# Designing a minibinder for a Leuconostoc NlpC/P60 protein

The target was an NlpC/P60 domain-containing protein from Leuconostoc: MQNDYLKLALDNLGKTFNDYNSGRFVAQQLMRAQVPLPEGSHWDASPAHLIKQMHHLLGVLQATPGDLLFWGTQNAPYEVGIYVGGNHFIAVNNGDHVAKIQTLSRNWYPCIAGSIF

The starting binder was: MLIDEIEIISQNEKEIRAKFRGVNVILEFFFILDYLFLEGTFLDENGEPDGPPIPAPVIGENIDESIRKAIIEILKEYVASQ

All structures and binding outcomes here were computed by a prediction model, not measured.

Mutant 1. The binder received histidine in place of Phe30 and tryptophan in place of Phe37. On neighboring strands, Phe30 had touched target His88, and Phe37 target Leu13 and Ile101. Predicted binding was severely impaired. No reliable bound arrangement emerged, perhaps because histidine was too polar or tryptophan too bulky.

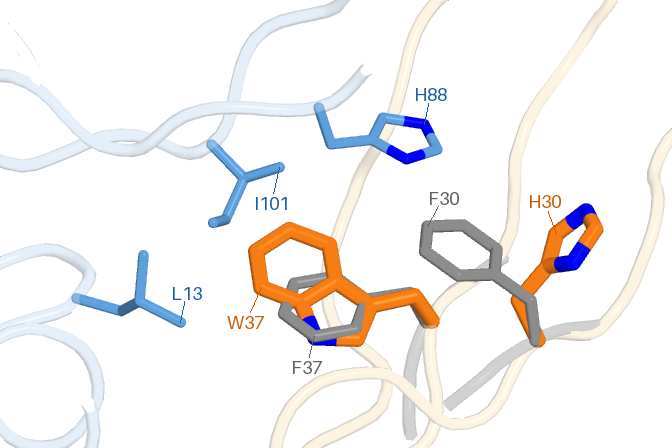
Trp37 and His30 overlaid on the parent's pose near target Leu13, His88 and Ile101, with old side chains gray, new ones orange and target residues blue. These views use one predicted model apiece and draw its polar contacts as dashes; the text follows the consensus of the predictions, so the two can differ.

Mutant 2. Glutamine went in place of Glu39, a strand residue hydrogen-bonded to target His88 and Thr103, and leucine in place of Pro52, a loop residue against target Ser105. The model left this binder less able to bind. Its placement was uncertain, and losing either the acidic group or the loop's stiffness could have been responsible.

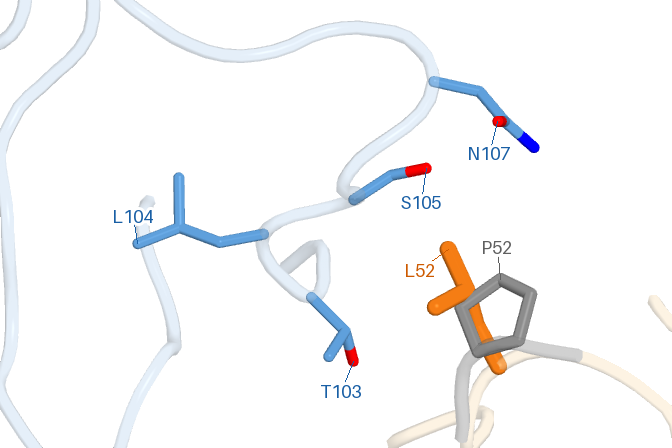
Leucine in place of Pro52, near target Ser105 and Asn107.

Mutant 3. Alanine in place of Gly40 and lysine in place of Ile59 altered a strand and a loop position, neither in steady contact with the target. Predicted affinity rose, and this became the parent sequence. Lys59 hydrogen-bonded to the backbone of target Leu13, while binder Leu33 and Pro52 eased away from target Lys7 and Ser105, respectively. Ala40 made no lasting contact but may have steadied its strand, so either change could have helped.

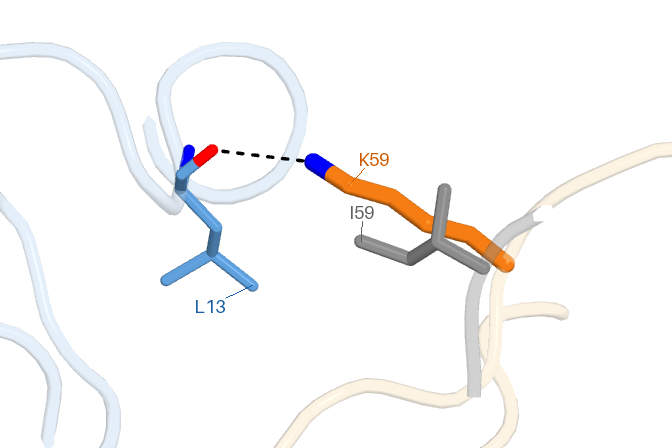
Lysine in place of Ile59, with target Leu13.

Mutant 4. This mutant had alanine in place of Leu33 and histidine in place of Tyr35. Both old residues had rested on Leu10 in a target helix, and the tyrosine had hydrogen-bonded to target Asp11. The model said the interface weakened. His35 still touched Leu10 but lacked the hydrogen bond, and Ala33 lost contact, suggesting that the shorter side chains lacked reach.

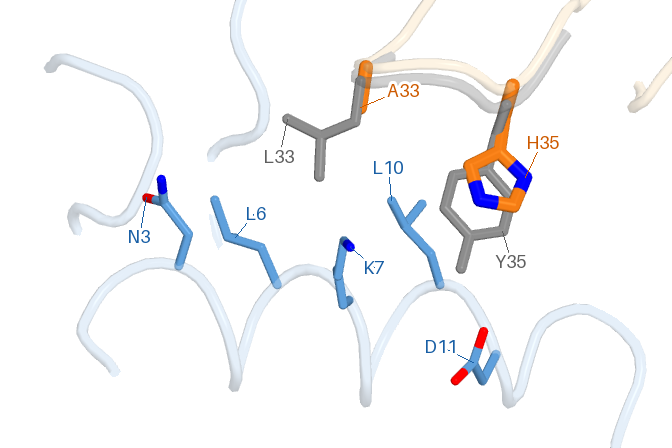
The new His35 and Ala33, near target Lys7, Leu10 and Asp11.

Mutant 5. Arginine in place of Phe37 and lysine in place of Glu39 changed a strand that had met target Leu13, Ile101, His88 and Thr103. Binding-wise, the prediction was far poorer. The model could not settle on a complex, plausibly because one change put charge on a greasy patch and the other reversed a hydrogen-bonding residue's charge.

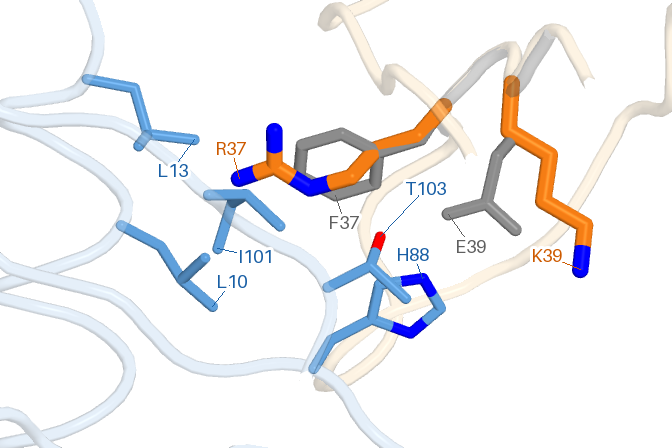
The new Lys39 and Arg37 overlaid on the parent's pose, near target Leu13, His88, Ile101 and Thr103.

Mutant 6. Arginine in place of Phe37, the partner of target Leu13 and Ile101, came with leucine in place of Ile32, a strand residue against target Leu10, Val84 and Ile101. The binder was expected to be much less able to bind. No dependable pose appeared. Burying a charge seemed the likelier problem, though neither change was tested alone.

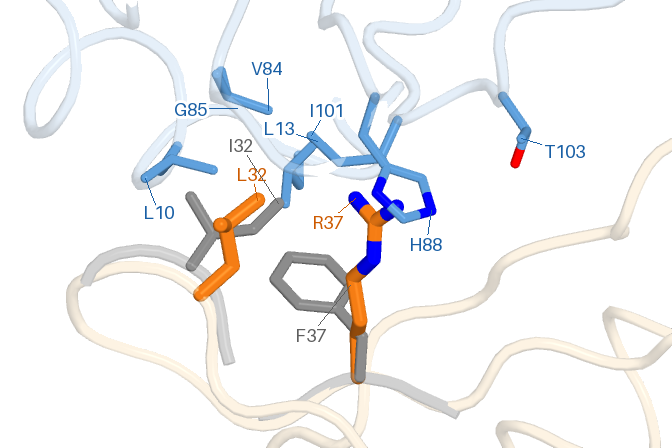
The new Arg37 and Leu32 overlaid on the parent's pose, near target Leu10, Leu13, Val84 and Ile101.

Mutant 7. The binder took valine in place of Phe30, which had leaned on target His88, and methionine in place of Leu33, which had touched target Leu10. Computed affinity fell sharply. With no trustworthy complex to inspect, the lost ring and the more flexible methionine both remained suspects.

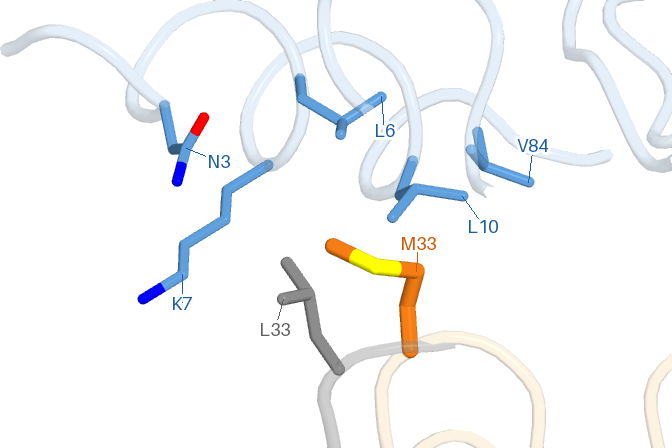
Methionine in place of Leu33, near target Lys7, Leu10 and Val84.

Mutant 8. The only change was lysine in place of Phe30, the ring beside target His88. According to the model, the interface weakened greatly. The binder had no well-defined position, suggesting that a flexible, charged chain could not replace a flat aromatic face against the histidine.

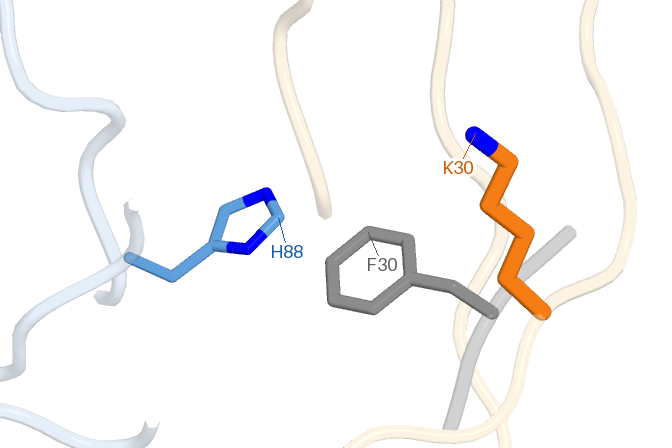
Lysine in place of Phe30, with target His88.

Mutant 9. Proline went in place of Leu33, the loop residue touching target Leu10. Modelled binding was badly impaired. No convincing pose remained. Proline restricts the backbone and may have distorted the turn between two contacting strands.

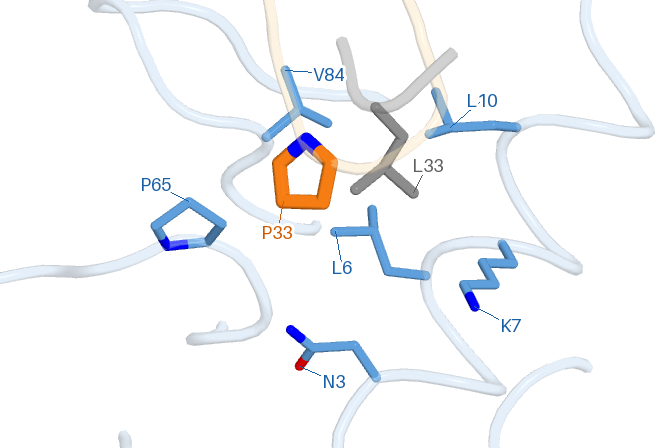
Proline in place of Leu33, near target Lys7, Leu10 and Val84.

Mutant 10. This mutant carried glutamate in place of Pro52, which had grazed target Ser105 and Asn107, and aspartate in place of Pro55, a strand residue against target Ile101 and Gln102. It was predicted to be less able to bind. Glu52 hydrogen-bonded to Ser105 and Asn107, while Asp55 bonded to target Thr103 and kept Ile101 but lost Gln102. The new bonds may not have repaid the cost of pulling charges out of water.

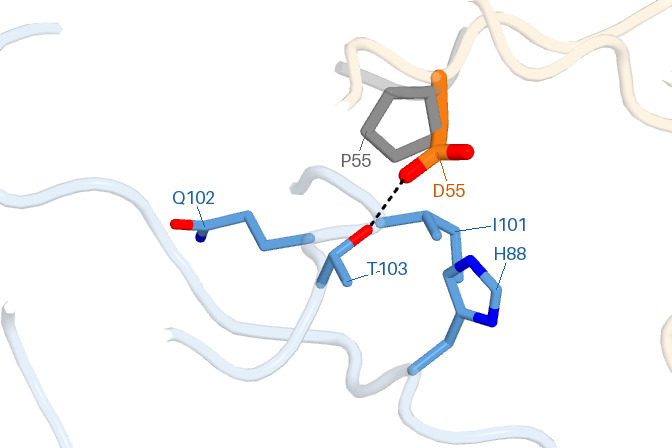
Aspartate in place of Pro55, near target Ile101, Gln102 and Thr103.

Mutant 11. Leucine in place of Ile32 was paired with aspartate in place of Tyr35. Both old residues had touched target Leu10, and the tyrosine had bonded to target Asp11. Predicted affinity dropped steeply. The pose was unreliable, but repulsion between the two aspartates was a plausible cause, and leucine's different branching may have contributed.

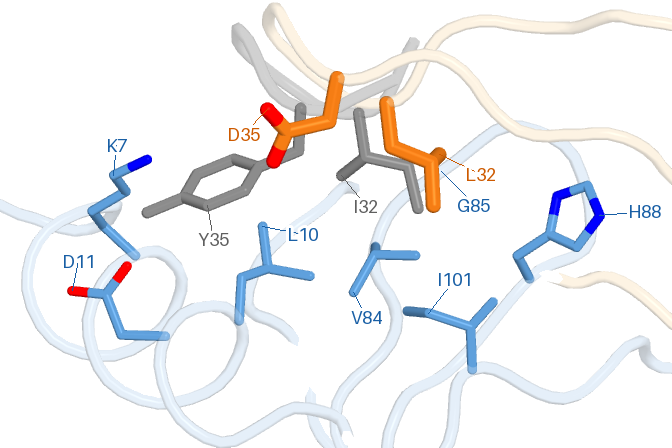
The new Leu32 and Asp35, near target Leu10, Asp11 and Val84.

Mutant 12. Glutamine went in place of Pro55, the neighbor of target Ile101 and Gln102, and alanine in place of Ser81, a helix residue without steady target contact. The model reported a much weaker interface. It could not place the binder with confidence, and position 55 was the likelier cause because it faced the target.

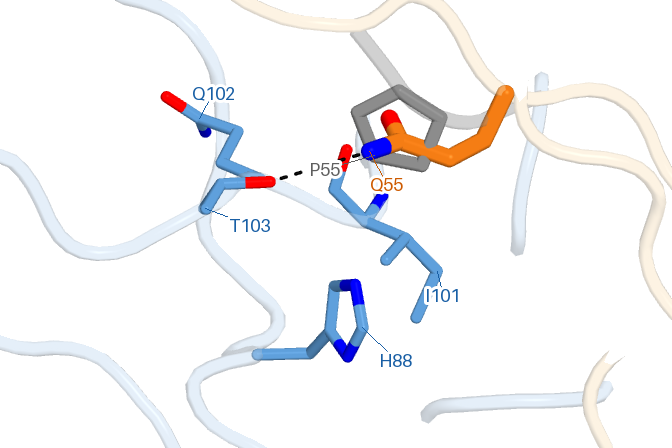
Glutamine in place of Pro55, near target Ile101 and Gln102.

Mutant 13. Serine in place of Pro55 altered only the residue lying against target Ile101 and Gln102. Binding was predicted to suffer. Ser55 merely brushed target His88, Ile101 and Thr103, suggesting that proline's nonpolar ring fitted here better than any of the polar replacements.

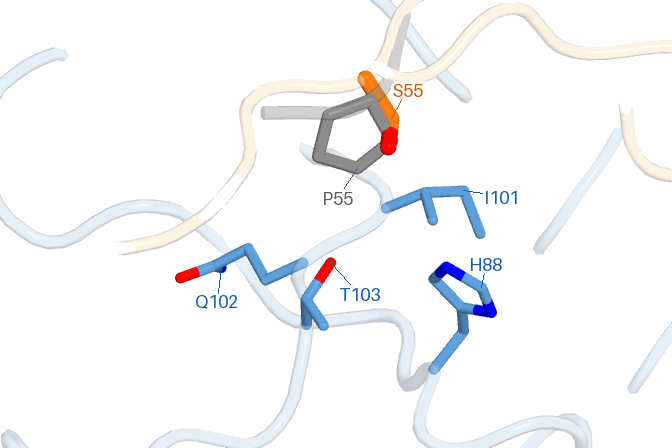
Serine in place of Pro55, near target His88, Ile101 and Thr103.

Mutant 14. The binder received asparagine in place of Ile32, which had contacted target Leu10, Val84 and Ile101, and proline in place of Asp34, a loop residue skimming target Lys7. This left it far less able to bind in the model. No clear complex formed, possibly owing to a polar group on a hydrophobic patch or a strained turn.

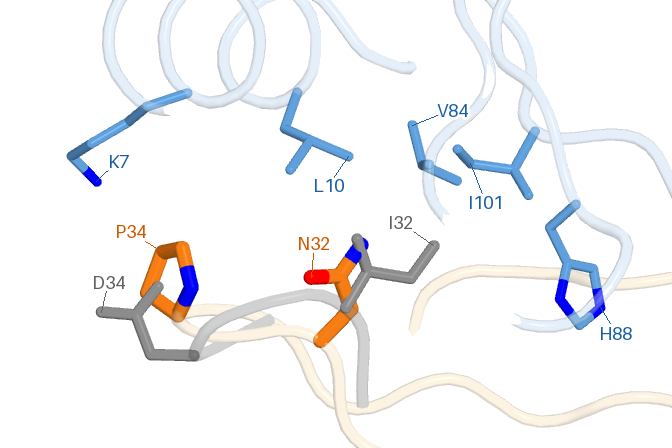
The new Asn32 and Pro34 overlaid on the parent's pose, near target Lys7, Leu10, Val84 and Ile101.

Mutant 15. Lysine went in place of Phe31, a strand residue with no stable target contact. Computed affinity rose, and the change joined the parent sequence. Lys31 made no steady contact either, but binder Phe30 gained target Ile101, binder Phe37 gained target Leu10, and binder Pro55 gained target His88, while binder Ile32 lost Ile101. The benefit was probably indirect, through a small shift in how the sheet sat.

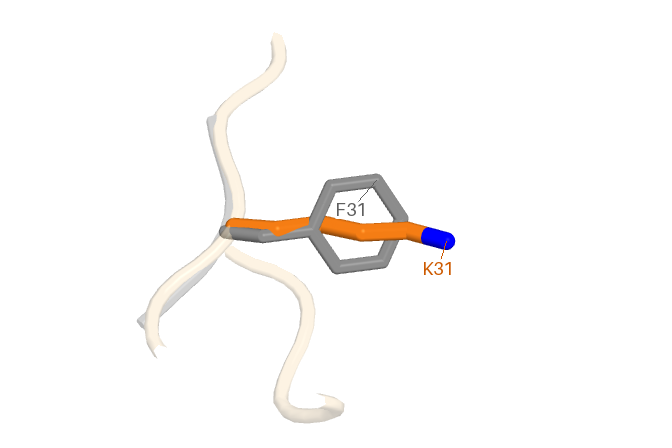
Lysine in place of Phe31, with no target residue close enough to draw.

Mutant 16. Threonine in place of Asn12 and asparagine in place of Leu36 changed a loop and a strand position, both lacking steady target contact. The model said the interface strengthened, and both changes entered the parent sequence. Neither new residue engaged the target, so the contacts did not explain the gain.

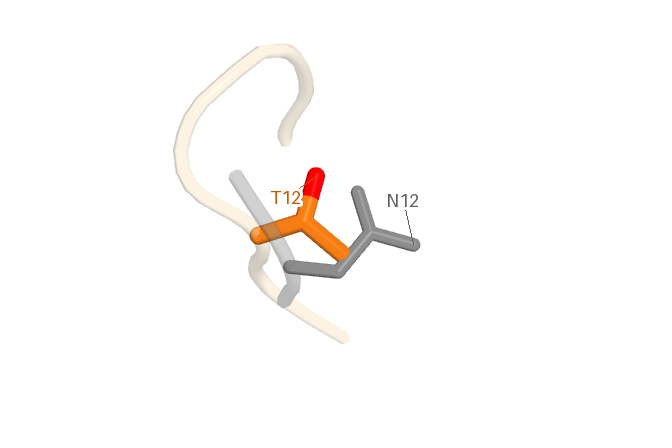
Threonine in place of Asn12, with no target residue close enough to draw.

Mutant 17. Glutamate in place of Pro52 and aspartate in place of Pro55 were tried on the updated parent sequence. Pro52 had grazed target Ser105 and Asn107, and Pro55 had touched target His88, Ile101 and Gln102. Predicted binding was greatly impaired. The hydrogen bonds of mutant 10 returned, but Asp55 lost His88 and Gln102. Binder Phe37 lost target Leu10, although binder Leu33 gained it and binder Ile32 regained Ile101. A better-packed Pro55 may have been costlier to replace.

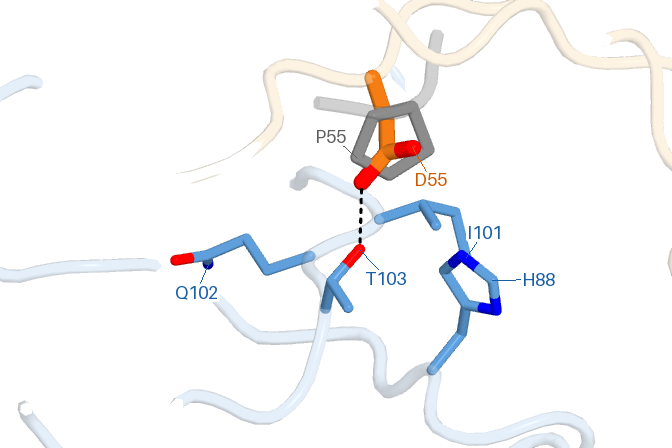
Aspartate in place of Pro55, near target His88, Ile101, Gln102 and Thr103.

Mutant 18. Glutamate in place of Pro52, lightly touching target Ser105 and Asn107, came with alanine in place of Pro53, which had rested on target Thr103. The binder was expected to bind less well. Glu52 lay against Ser105, the Ala53 backbone hydrogen-bonded to Thr103, and binder Tyr35 bonded to the backbone of target Lys7. Losing two prolines may have loosened the loop enough to outweigh these contacts.

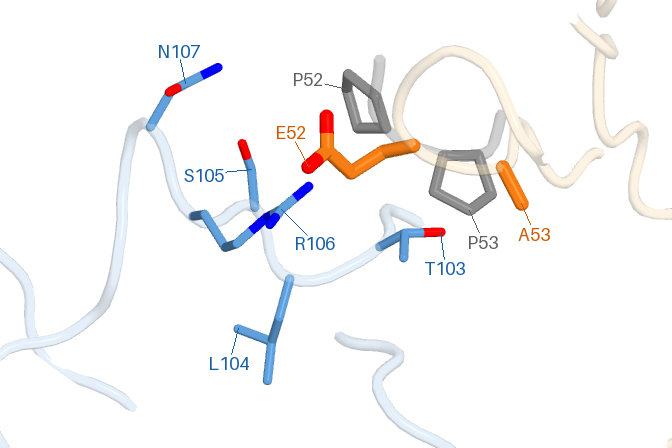
The new Glu52 and Ala53, near target Thr103, Ser105 and Asn107.

The best design was mutant 16, which carried Thr12, Lys31, Asn36, Ala40 and Lys59 and was predicted to bind far better than the start, with a confidently modelled interface: MLIDEIEIISQTEKEIRAKFRGVNVILEFFKILDYNFLEATFLDENGEPDGPPIPAPVKGENIDESIRKAIIEILKEYVASQ

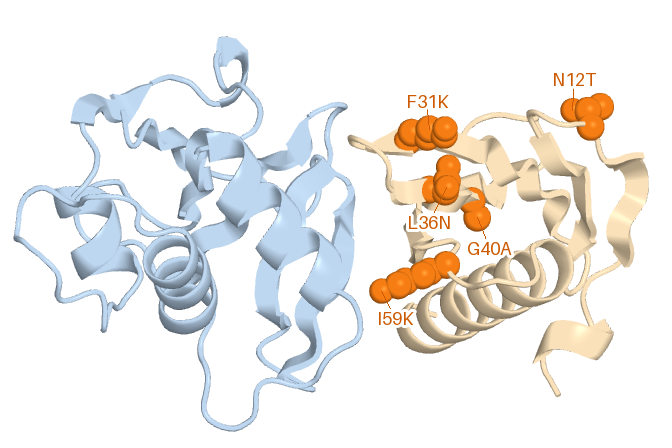
The final complex, with the target pale blue, the binder pale orange and the changed side chains as orange spheres.

For this target, the predictions favored a nonpolar binder face with a few well-placed hydrogen bonds. That meant phenylalanine at 30 for target His88 and at 37 for target Leu10, Leu13 and Ile101, with aliphatic side chains at 32 and 33 for target Val84 and Lys7. Binder Tyr35 hydrogen-bonded to target Asp11, and binder Glu39 to target His88 and Thr103. Proline suited position 53, against target Thr103, and position 55, against target His88, Ile101 and Gln102. Among these positions, only 30, 33 and 55 were tested singly.

The predictions disfavored charged or polar replacements on the nonpolar face, prolines in the turn at 33 and 34, and trading the existing prolines for extra hydrogen bonds. Every predicted gain came from keeping the contact residues and changing positions that had no steady contact with the target.